Biochemist: The target is a DUF5069 domain-containing protein from Verrucomicrobiales: MSVPATDLNQRPIPAFPPWLDLPPGYIVNDWIAWQKGKLVAARLRAHPEDVQIGIDWLESHRARLSGFDLDWLKMLQTRPVEEIAELIESPSPEAQQWRSGMPFKGEPFVTQAQMEAIRERAYAG

The starting nanobody is: EVQLVESGGGLVQTGGSLRLSCTASGSMDLIPYMGWYRQVPGTQYELVAGIPLFGPAIYEDSVKGRFTISRDNAKNTLYLQMNSLKPEDTGMYYCAGLKLGRKTPSWGQGTQVTVSS

Co-folded model of the target and the binder:
Amino acid sequence: MSVPATDLNQRPIPAFPPWLDLPPGYIVNDWIAWQKGKLVAARLRAHPEDVQIGIDWLESHRARLSGFDLDWLKMLQTRPVEEIAELIESPSPEAQQWRSGMPFKGEPFVTQAQMEAIRERAYAG
Amino acid sequence: EVQLVESGGGLVQTGGSLRLSCTASGSMDLIPYMGWYRQVPGTQYELVAGIPLFGPAIYEDSVKGRFTISRDNAKNTLYLQMNSLKPEDTGMYYCAGLKLGRKTPSWGQGTQVTVSS
Repeated sequence: MSVPATDLNQRPIPAFPPWLDLPPGYIVNDWIAWQKGKLVAARLRAHPEDVQIGIDWLESHRARLSGFDLDWLKMLQTRPVEEIAELIESPSPEAQQWRSGMPFKGEPFVTQAQMEAIRERAYAG
Repeated sequence: EVQLVESGGGLVQTGGSLRLSCTASGSMDLIPYMGWYRQVPGTQYELVAGIPLFGPAIYEDSVKGRFTISRDNAKNTLYLQMNSLKPEDTGMYYCAGLKLGRKTPSWGQGTQVTVSS
């Protein structure tokens, strides 16, 4: 079946890959987490000392840390801030996994106004 | 609505290479799914390669190993590197992107690729 010759600006909708059948909320939530990650990365680059906030949060919960929380603690204690920032702002699947447990909650990393702006952009579509 | 503009098409000999570019008018951070489609007149659109924001690229079987899709979000540009071109790769190539929260993609106007024997 051909595309109609007279409708250059209204082309038929092609089938995207089957994984695009995922619920829209799933992709939106991953997108929101990614935008939050970019804000955290920017804060860590501007204020490298704030890595300690994440360390302190994890240490205050040490008795209840999962293996993944311990992986985070090790990363914060051993890697340069730039490497941490590059990871958490990345769209890669690995970065999405790491962001799910990142110990940078709310202020000073993401303000309420910034969170509201992110959500507004996510649902403006 | 996102505007997409393709470039880089042309006439090339069998075995040659071309690189297609697609520039988006807005931030590609808001376009989690992008892809290249092609059409030979009289046929249906065919997905050539797709690249989700959070996952691996996907390729139509006949182009695997020869074509590489990539995106540079900082430059708002999607690329298709086409190597080892064959006459059957001839067609109009379209950039498409699905903006966050939308059900229908935006399309570019297309760029012609012609592979001579």

Structural biologist: Every structure and change in binding discussed here is computed, and none is measured.

Biochemist: Numbering each chain sequentially, the first candidate has valine in place of the binder's Leu53 and alanine in place of Ile58, both in CDR2. What happens?

Structural biologist: The pair is predicted to destabilize the complex. Leu53 rests against the target's Trp34, and Ile58 against its Trp19. Shorter side chains may reach those rings less well, but the candidate has no reliable modelled pose, and neither edit can be blamed alone. The starting design remains our template, the best so far and the base for further edits.

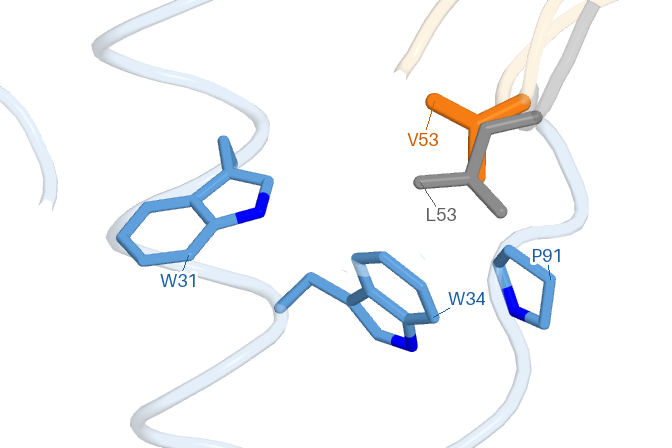
Valine in place of binder Leu53, with the old side chain gray, the new one orange, and target Trp31, Trp34 and Pro91 blue. Throughout, dashed lines are the polar contacts of just the one model drawn; the text goes by what most predictions agree on, which may be fewer bonds.

Biochemist: What about arginine in place of Phe54, in the same loop?

Structural biologist: Predicted affinity is lower, so phenylalanine stays. Its ring lies among the target's Asp30, Trp31, Trp34, Pro91 and Gln96. A flexible, charged side chain probably suits the tryptophan surfaces less well, even with an aspartate nearby, though where arginine would sit is uncertain.

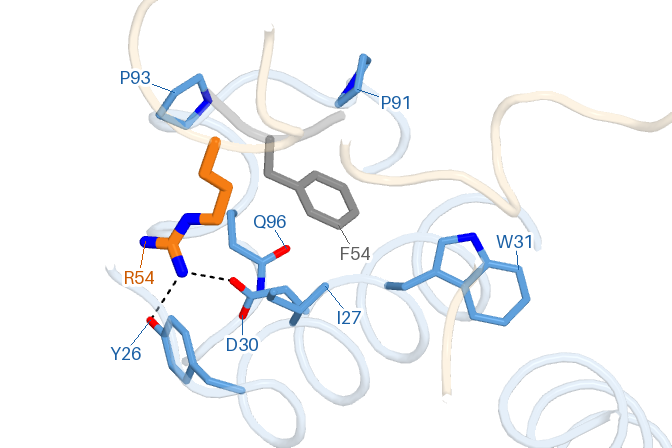
Arginine in place of binder Phe54, with target Tyr26, Ile27, Asp30, Trp31, Pro91, Pro93 and Gln96.

Biochemist: And leucine in place of its neighbour, Gly55?

Structural biologist: That is predicted to boost binding greatly. Glycine only grazes the target's Pro93, and leucine only brushes that residue and target Leu22. The clearer gains are next door: the binder's Phe54 forms a backbone-to-backbone hydrogen bond with target Pro91, and the binder's Pro56 settles against target Pro93. Leucine allows less backbone freedom than glycine, so it may hold CDR2 in a shape that fits. Leu55 joins the template.

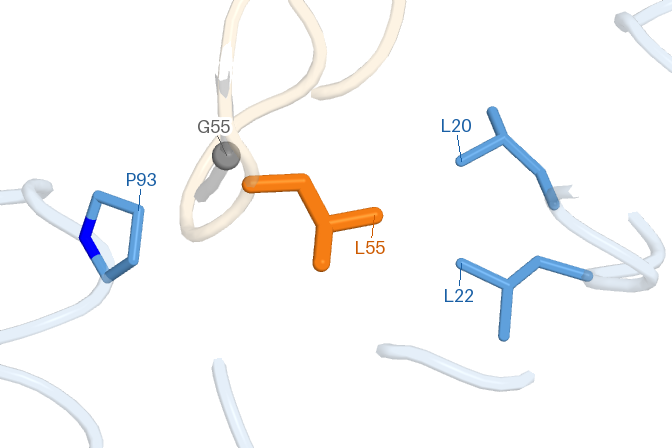
Leucine in place of binder Gly55, with target Leu20, Leu22 and Pro93.

Biochemist: In CDR1, how does valine in place of Pro32 fare?

Structural biologist: It is expected to help, and is carried forward. Both residues lie against the target's Ile27, so the difference seems indirect. The binder's Asp29 gains a salt bridge to target Arg121, and its Leu100 reaches target Ile27. Meanwhile its Tyr33 and Leu53 lose touch with target Ile27 and Pro91, respectively. Removing proline's ring may let the loop adjust while keeping a small hydrophobic group there.

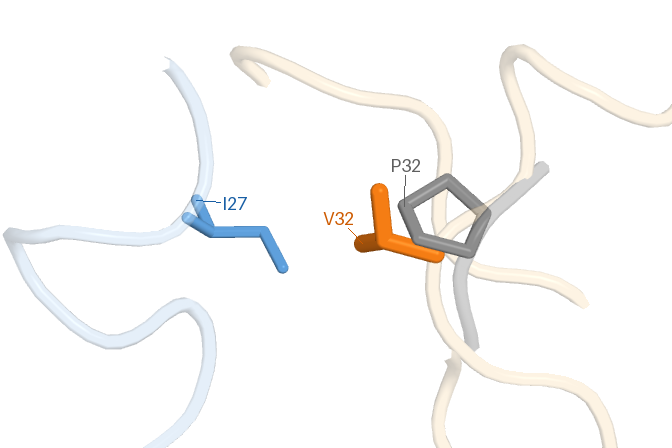
Valine in place of binder Pro32, with target Ile27.

Biochemist: What does alanine in place of Pro52 do in CDR2?

Structural biologist: Predicted affinity is essentially unchanged. Proline skims the target's Leu20, whereas alanine meets its Trp19. The binder's Tyr33, Leu55 and Leu98 also pick up target Pro17, Trp19 and Phe16, respectively. These added contacts bring no clear benefit, and the template keeps proline.

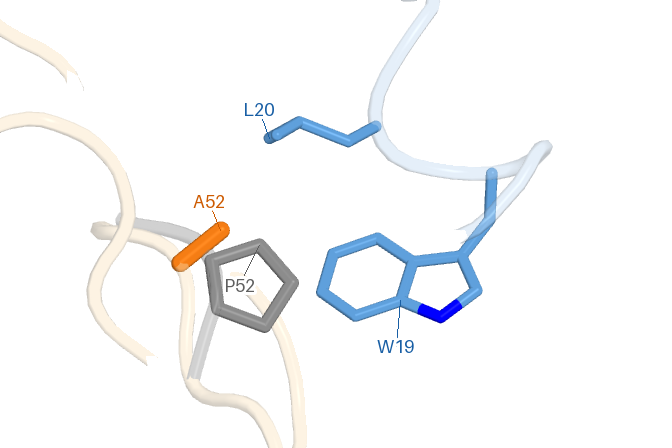
Alanine in place of binder Pro52, with target Trp19 and Leu20.

Biochemist: Suppose CDR1 has tyrosine in place of Asp29.

Structural biologist: That is predicted to destabilize the complex severely. Aspartate forms salt bridges with the target's Lys38 and Arg121, a hydrogen bond with its Gln35 and a backbone hydrogen bond to its Trp31, while leaning on its Trp34. The tyrosine candidate cannot be placed with confidence. The likely cause is that a bulky, neutral ring cannot replace a carboxylate between positive charges. Asp29 stays.

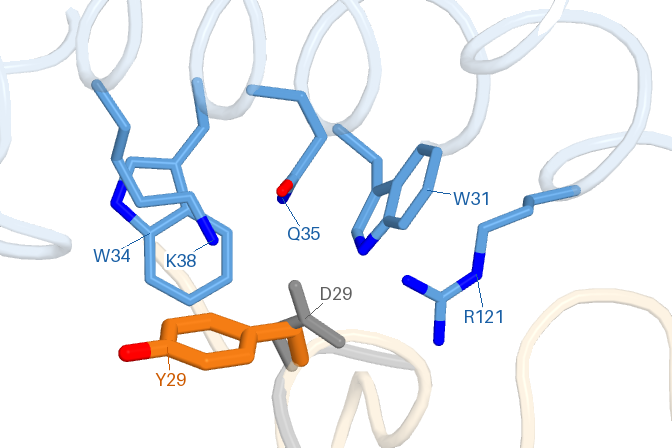
Tyrosine in place of binder Asp29, with target Trp31, Trp34, Gln35, Lys38 and Arg121.

Biochemist: How about arginine in place of Pro56 in CDR2?

Structural biologist: It is expected neither to help nor to hurt. Proline sits against the target's Pro93, which arginine hardly reaches, suggesting that this contact is dispensable. The template is unchanged.

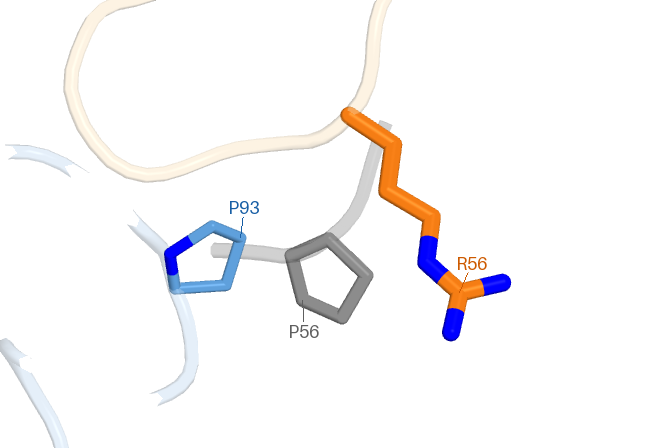
Arginine in place of binder Pro56, with target Pro93.

Biochemist: And tyrosine in place of the binder's Phe54?

Structural biologist: Predicted affinity is far lower, and the edit is dropped. In the template, phenylalanine is surrounded by the target's Ile27, Asp30, Trp31, Trp34, Pro91 and Gln96. Tyrosine adds only a hydroxyl, yet no dependable pose emerges. My inference is that the pocket lacks room for that group or cannot satisfy its hydrogen bonding.

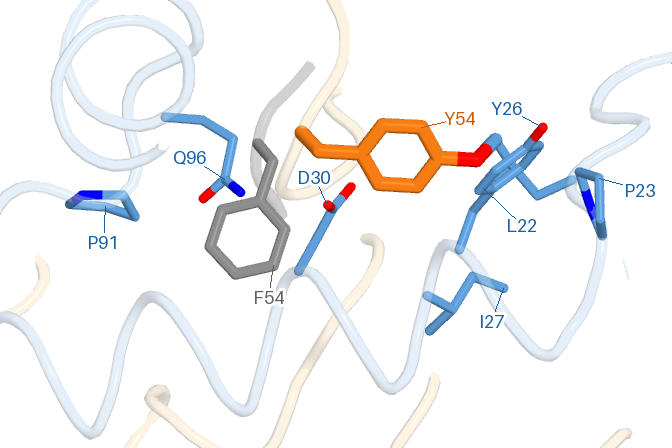
Tyrosine in place of binder Phe54, with target Leu22, Pro23, Tyr26, Ile27, Asp30, Pro91 and Gln96.

Biochemist: The next candidate combines aspartate in place of Leu30 in CDR1 with phenylalanine in place of Leu98 in CDR3. What follows?

Structural biologist: Together they are predicted to diminish binding. Aspartate still meets the target's Trp31, while phenylalanine trades leucine's contact with target Pro23 for Pro14 and Phe16. The binder shifts, bringing its Tyr33 onto target Pro17 and giving its Gln109 a backbone hydrogen bond to target Arg11. However, its Asp29 loses the salt bridge to target Arg121, and its Tyr33 and Leu100 leave target Phe16 and Ile27, respectively. Either a charge against tryptophan or the displacement could be costly, but the edits cannot be separated. Both leucines stay.

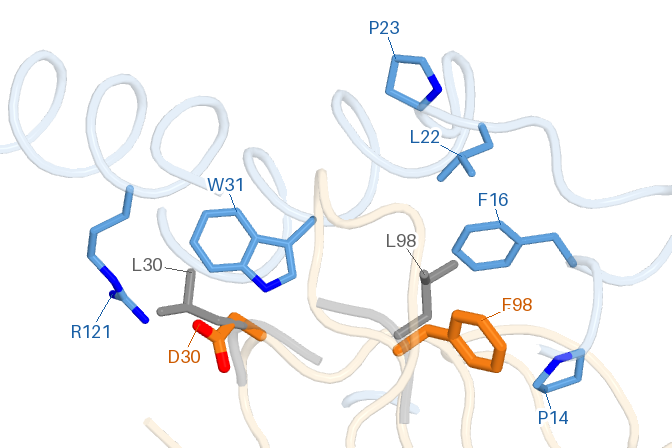
Aspartate in place of binder Leu30 and phenylalanine in place of Leu98, with target Pro14, Phe16, Leu22, Pro23, Trp31 and Arg121.

Biochemist: What of lysine in place of Arg102 in CDR3?

Structural biologist: Predicted binding holds about level. Arginine has only a glancing contact with the target's Pro23, and lysine has no persistent partner. That fits an exchange of like charges at the rim of the interface. Arginine remains.

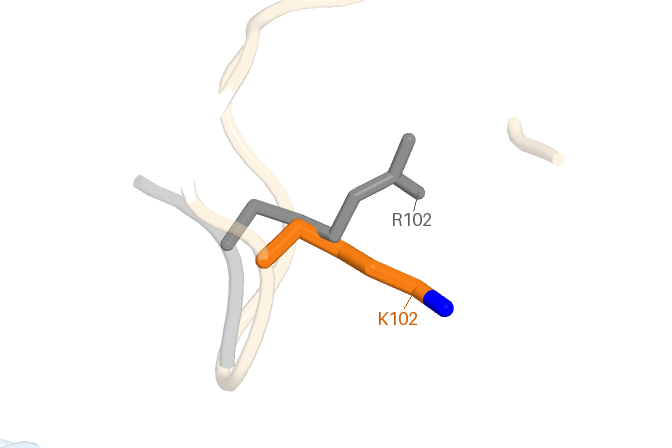
Lysine in place of binder Arg102, with no target residue near enough to draw.

Biochemist: Now take leucine in place of Tyr33 in CDR1, with glycine in place of Ile58 in CDR2.

Structural biologist: This pair is predicted to stabilize the complex, and both edits enter the template. Tyrosine contacts the target's Phe16 and Leu22, whereas leucine nestles against its Phe16, Leu20 and Pro23. Isoleucine rests on target Trp19, while glycine just skirts Trp19 and Leu20. The binder repositions: its framework residues Tyr45 and Leu47 meet target Arg11 and Trp19, respectively, and its Pro52 meets target Pro23, although its Leu100 leaves target Ile27. Less bulk may let this largely hydrophobic target loop fit more snugly, but neither edit can take the credit alone.

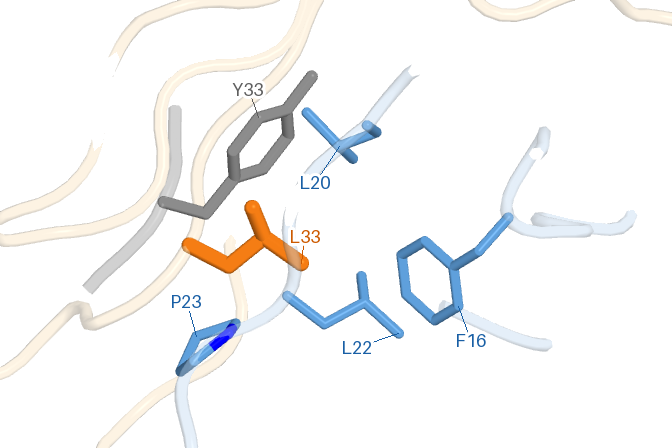
Leucine in place of binder Tyr33, with target Phe16, Leu20, Leu22 and Pro23.

Biochemist: What comes of threonine in place of Gly50 in CDR2?

Structural biologist: It is expected to hurt. Glycine lightly touches the target's Trp19 and Leu20, and threonine finds no lasting contact. The pose moves, separating the binder's Leu33 and Pro52 from target Pro23, and its Leu55 from target Asp21. A branched side chain may disturb the close fit against that loop, so the template keeps glycine.

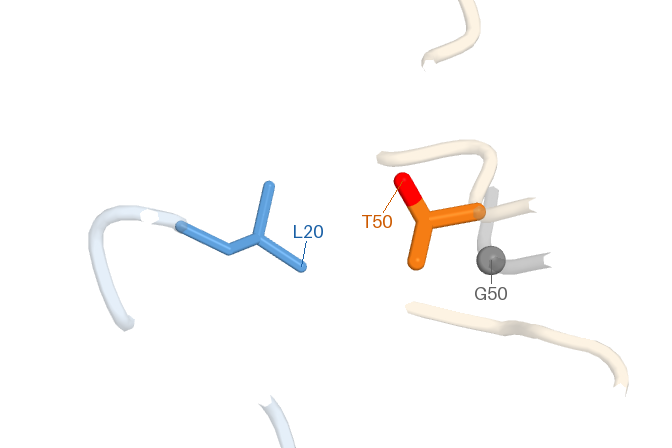
Threonine in place of binder Gly50, with target Leu20.

Biochemist: And tyrosine in place of the binder's Leu55?

Structural biologist: Predicted affinity is lower. Leucine now lies against the target's Asp21, while tyrosine instead reaches its Ile27 and hydrogen-bonds to its Asp30. Elsewhere, the binder's Asp29 loses its links to target Gln35 and Arg121. Those losses may outweigh the new hydrogen bond. Leu55 is retained.

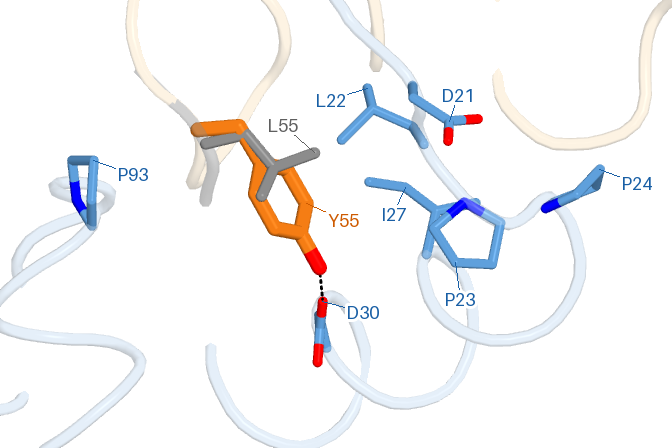
Tyrosine in place of binder Leu55, with target Asp21, Leu22, Pro23, Pro24, Ile27, Asp30 and Pro93.

Biochemist: How does histidine in place of the binder's Phe54 compare?

Structural biologist: It is predicted to diminish binding sharply, so phenylalanine stays. Histidine still contacts the target's Asp30, Trp34, Pro91 and Gln96, and hydrogen-bonds to that proline's backbone, but gives up target Ile27 and Trp31. The binder's Asp29 also loses its hydrogen bond to target Gln35. Taken with arginine and tyrosine, this suggests a pocket suited to a nonpolar ring of phenylalanine's size.

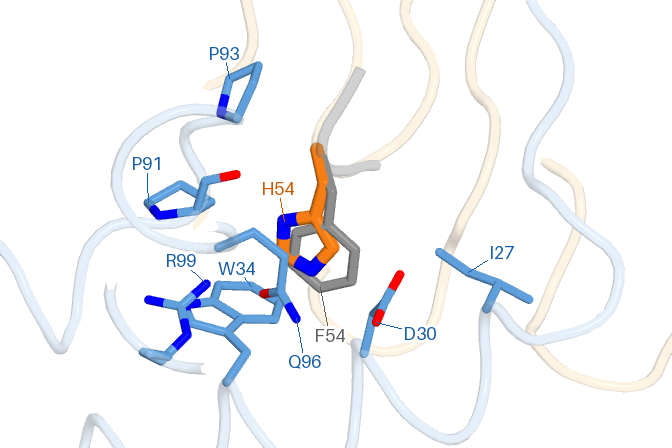
Histidine in place of binder Phe54, with target Ile27, Asp30, Trp34, Pro91, Pro93, Gln96 and Arg99.

Biochemist: What about glycine in place of Leu30 in CDR1?

Structural biologist: The edit is predicted to destabilize the complex and is not kept. Leucine lies against the target's Trp31, which glycine scarcely reaches, and the binder's Asp29 again loses its hydrogen bond to target Gln35. Removing the side chain probably uncovers the tryptophan and loosens the loop.

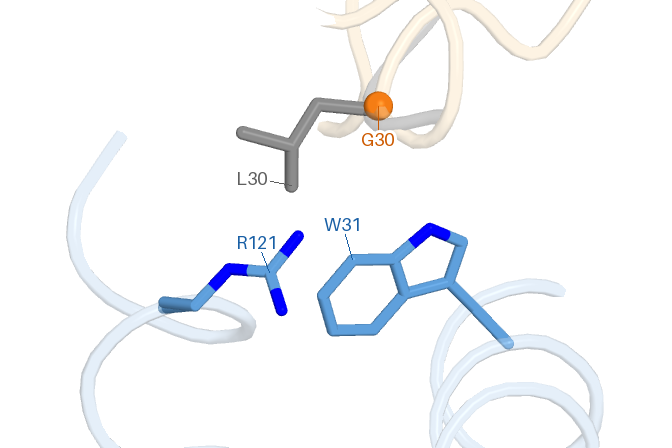
Glycine in place of binder Leu30, with target Trp31 and Arg121.

Biochemist: Which design comes out best overall?

Structural biologist: The one with valine in place of Pro32, leucine in place of Tyr33, leucine in place of Gly55 and glycine in place of Ile58. Its predicted affinity is far higher than the starting design's, and its interface is modelled with confidence. Its sequence is: EVQLVESGGGLVQTGGSLRLSCTASGSMDLIVLMGWYRQVPGTQYELVAGIPLFLPAGYEDSVKGRFTISRDNAKNTLYLQMNSLKPEDTGMYYCAGLKLGRKTPSWGQGTQVTVSS

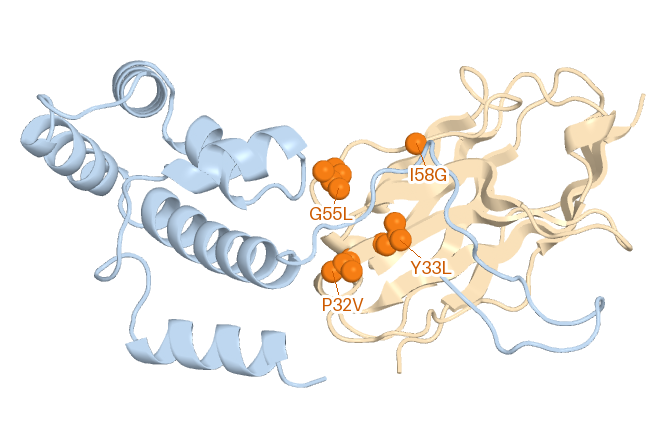
The whole final complex, with the target pale blue, the binder pale orange and the side chains that differ from the start as orange spheres.

Biochemist: So what does this target want from a binder?

Structural biologist: The predictions favor a firm hold on the target helix bearing Trp31 and Trp34. On the binder, that means phenylalanine at 54, aspartate at 29 facing target Lys38 and Arg121, leucine at 30 and valine at 32. The binder's Leu53 and Leu100 add hydrophobic contacts there, though their separate contributions are unknown.

Against the target loop from Phe16 to Pro23, they favor leucine at binder position 55 over glycine or tyrosine, glycine at 50, and leucine at 33 paired with glycine at 58. Binder positions 52, 56 and 102 tolerate the edits tried, without gain.

They disfavor polar or charged replacements for the binder's Phe54, trading its Asp29 for a neutral ring, stripping the side chain from its Leu30, and adding bulk at its Gly50. Even a candidate that gains contacts can have lower predicted affinity when the polar links around the binder's Asp29 are lost.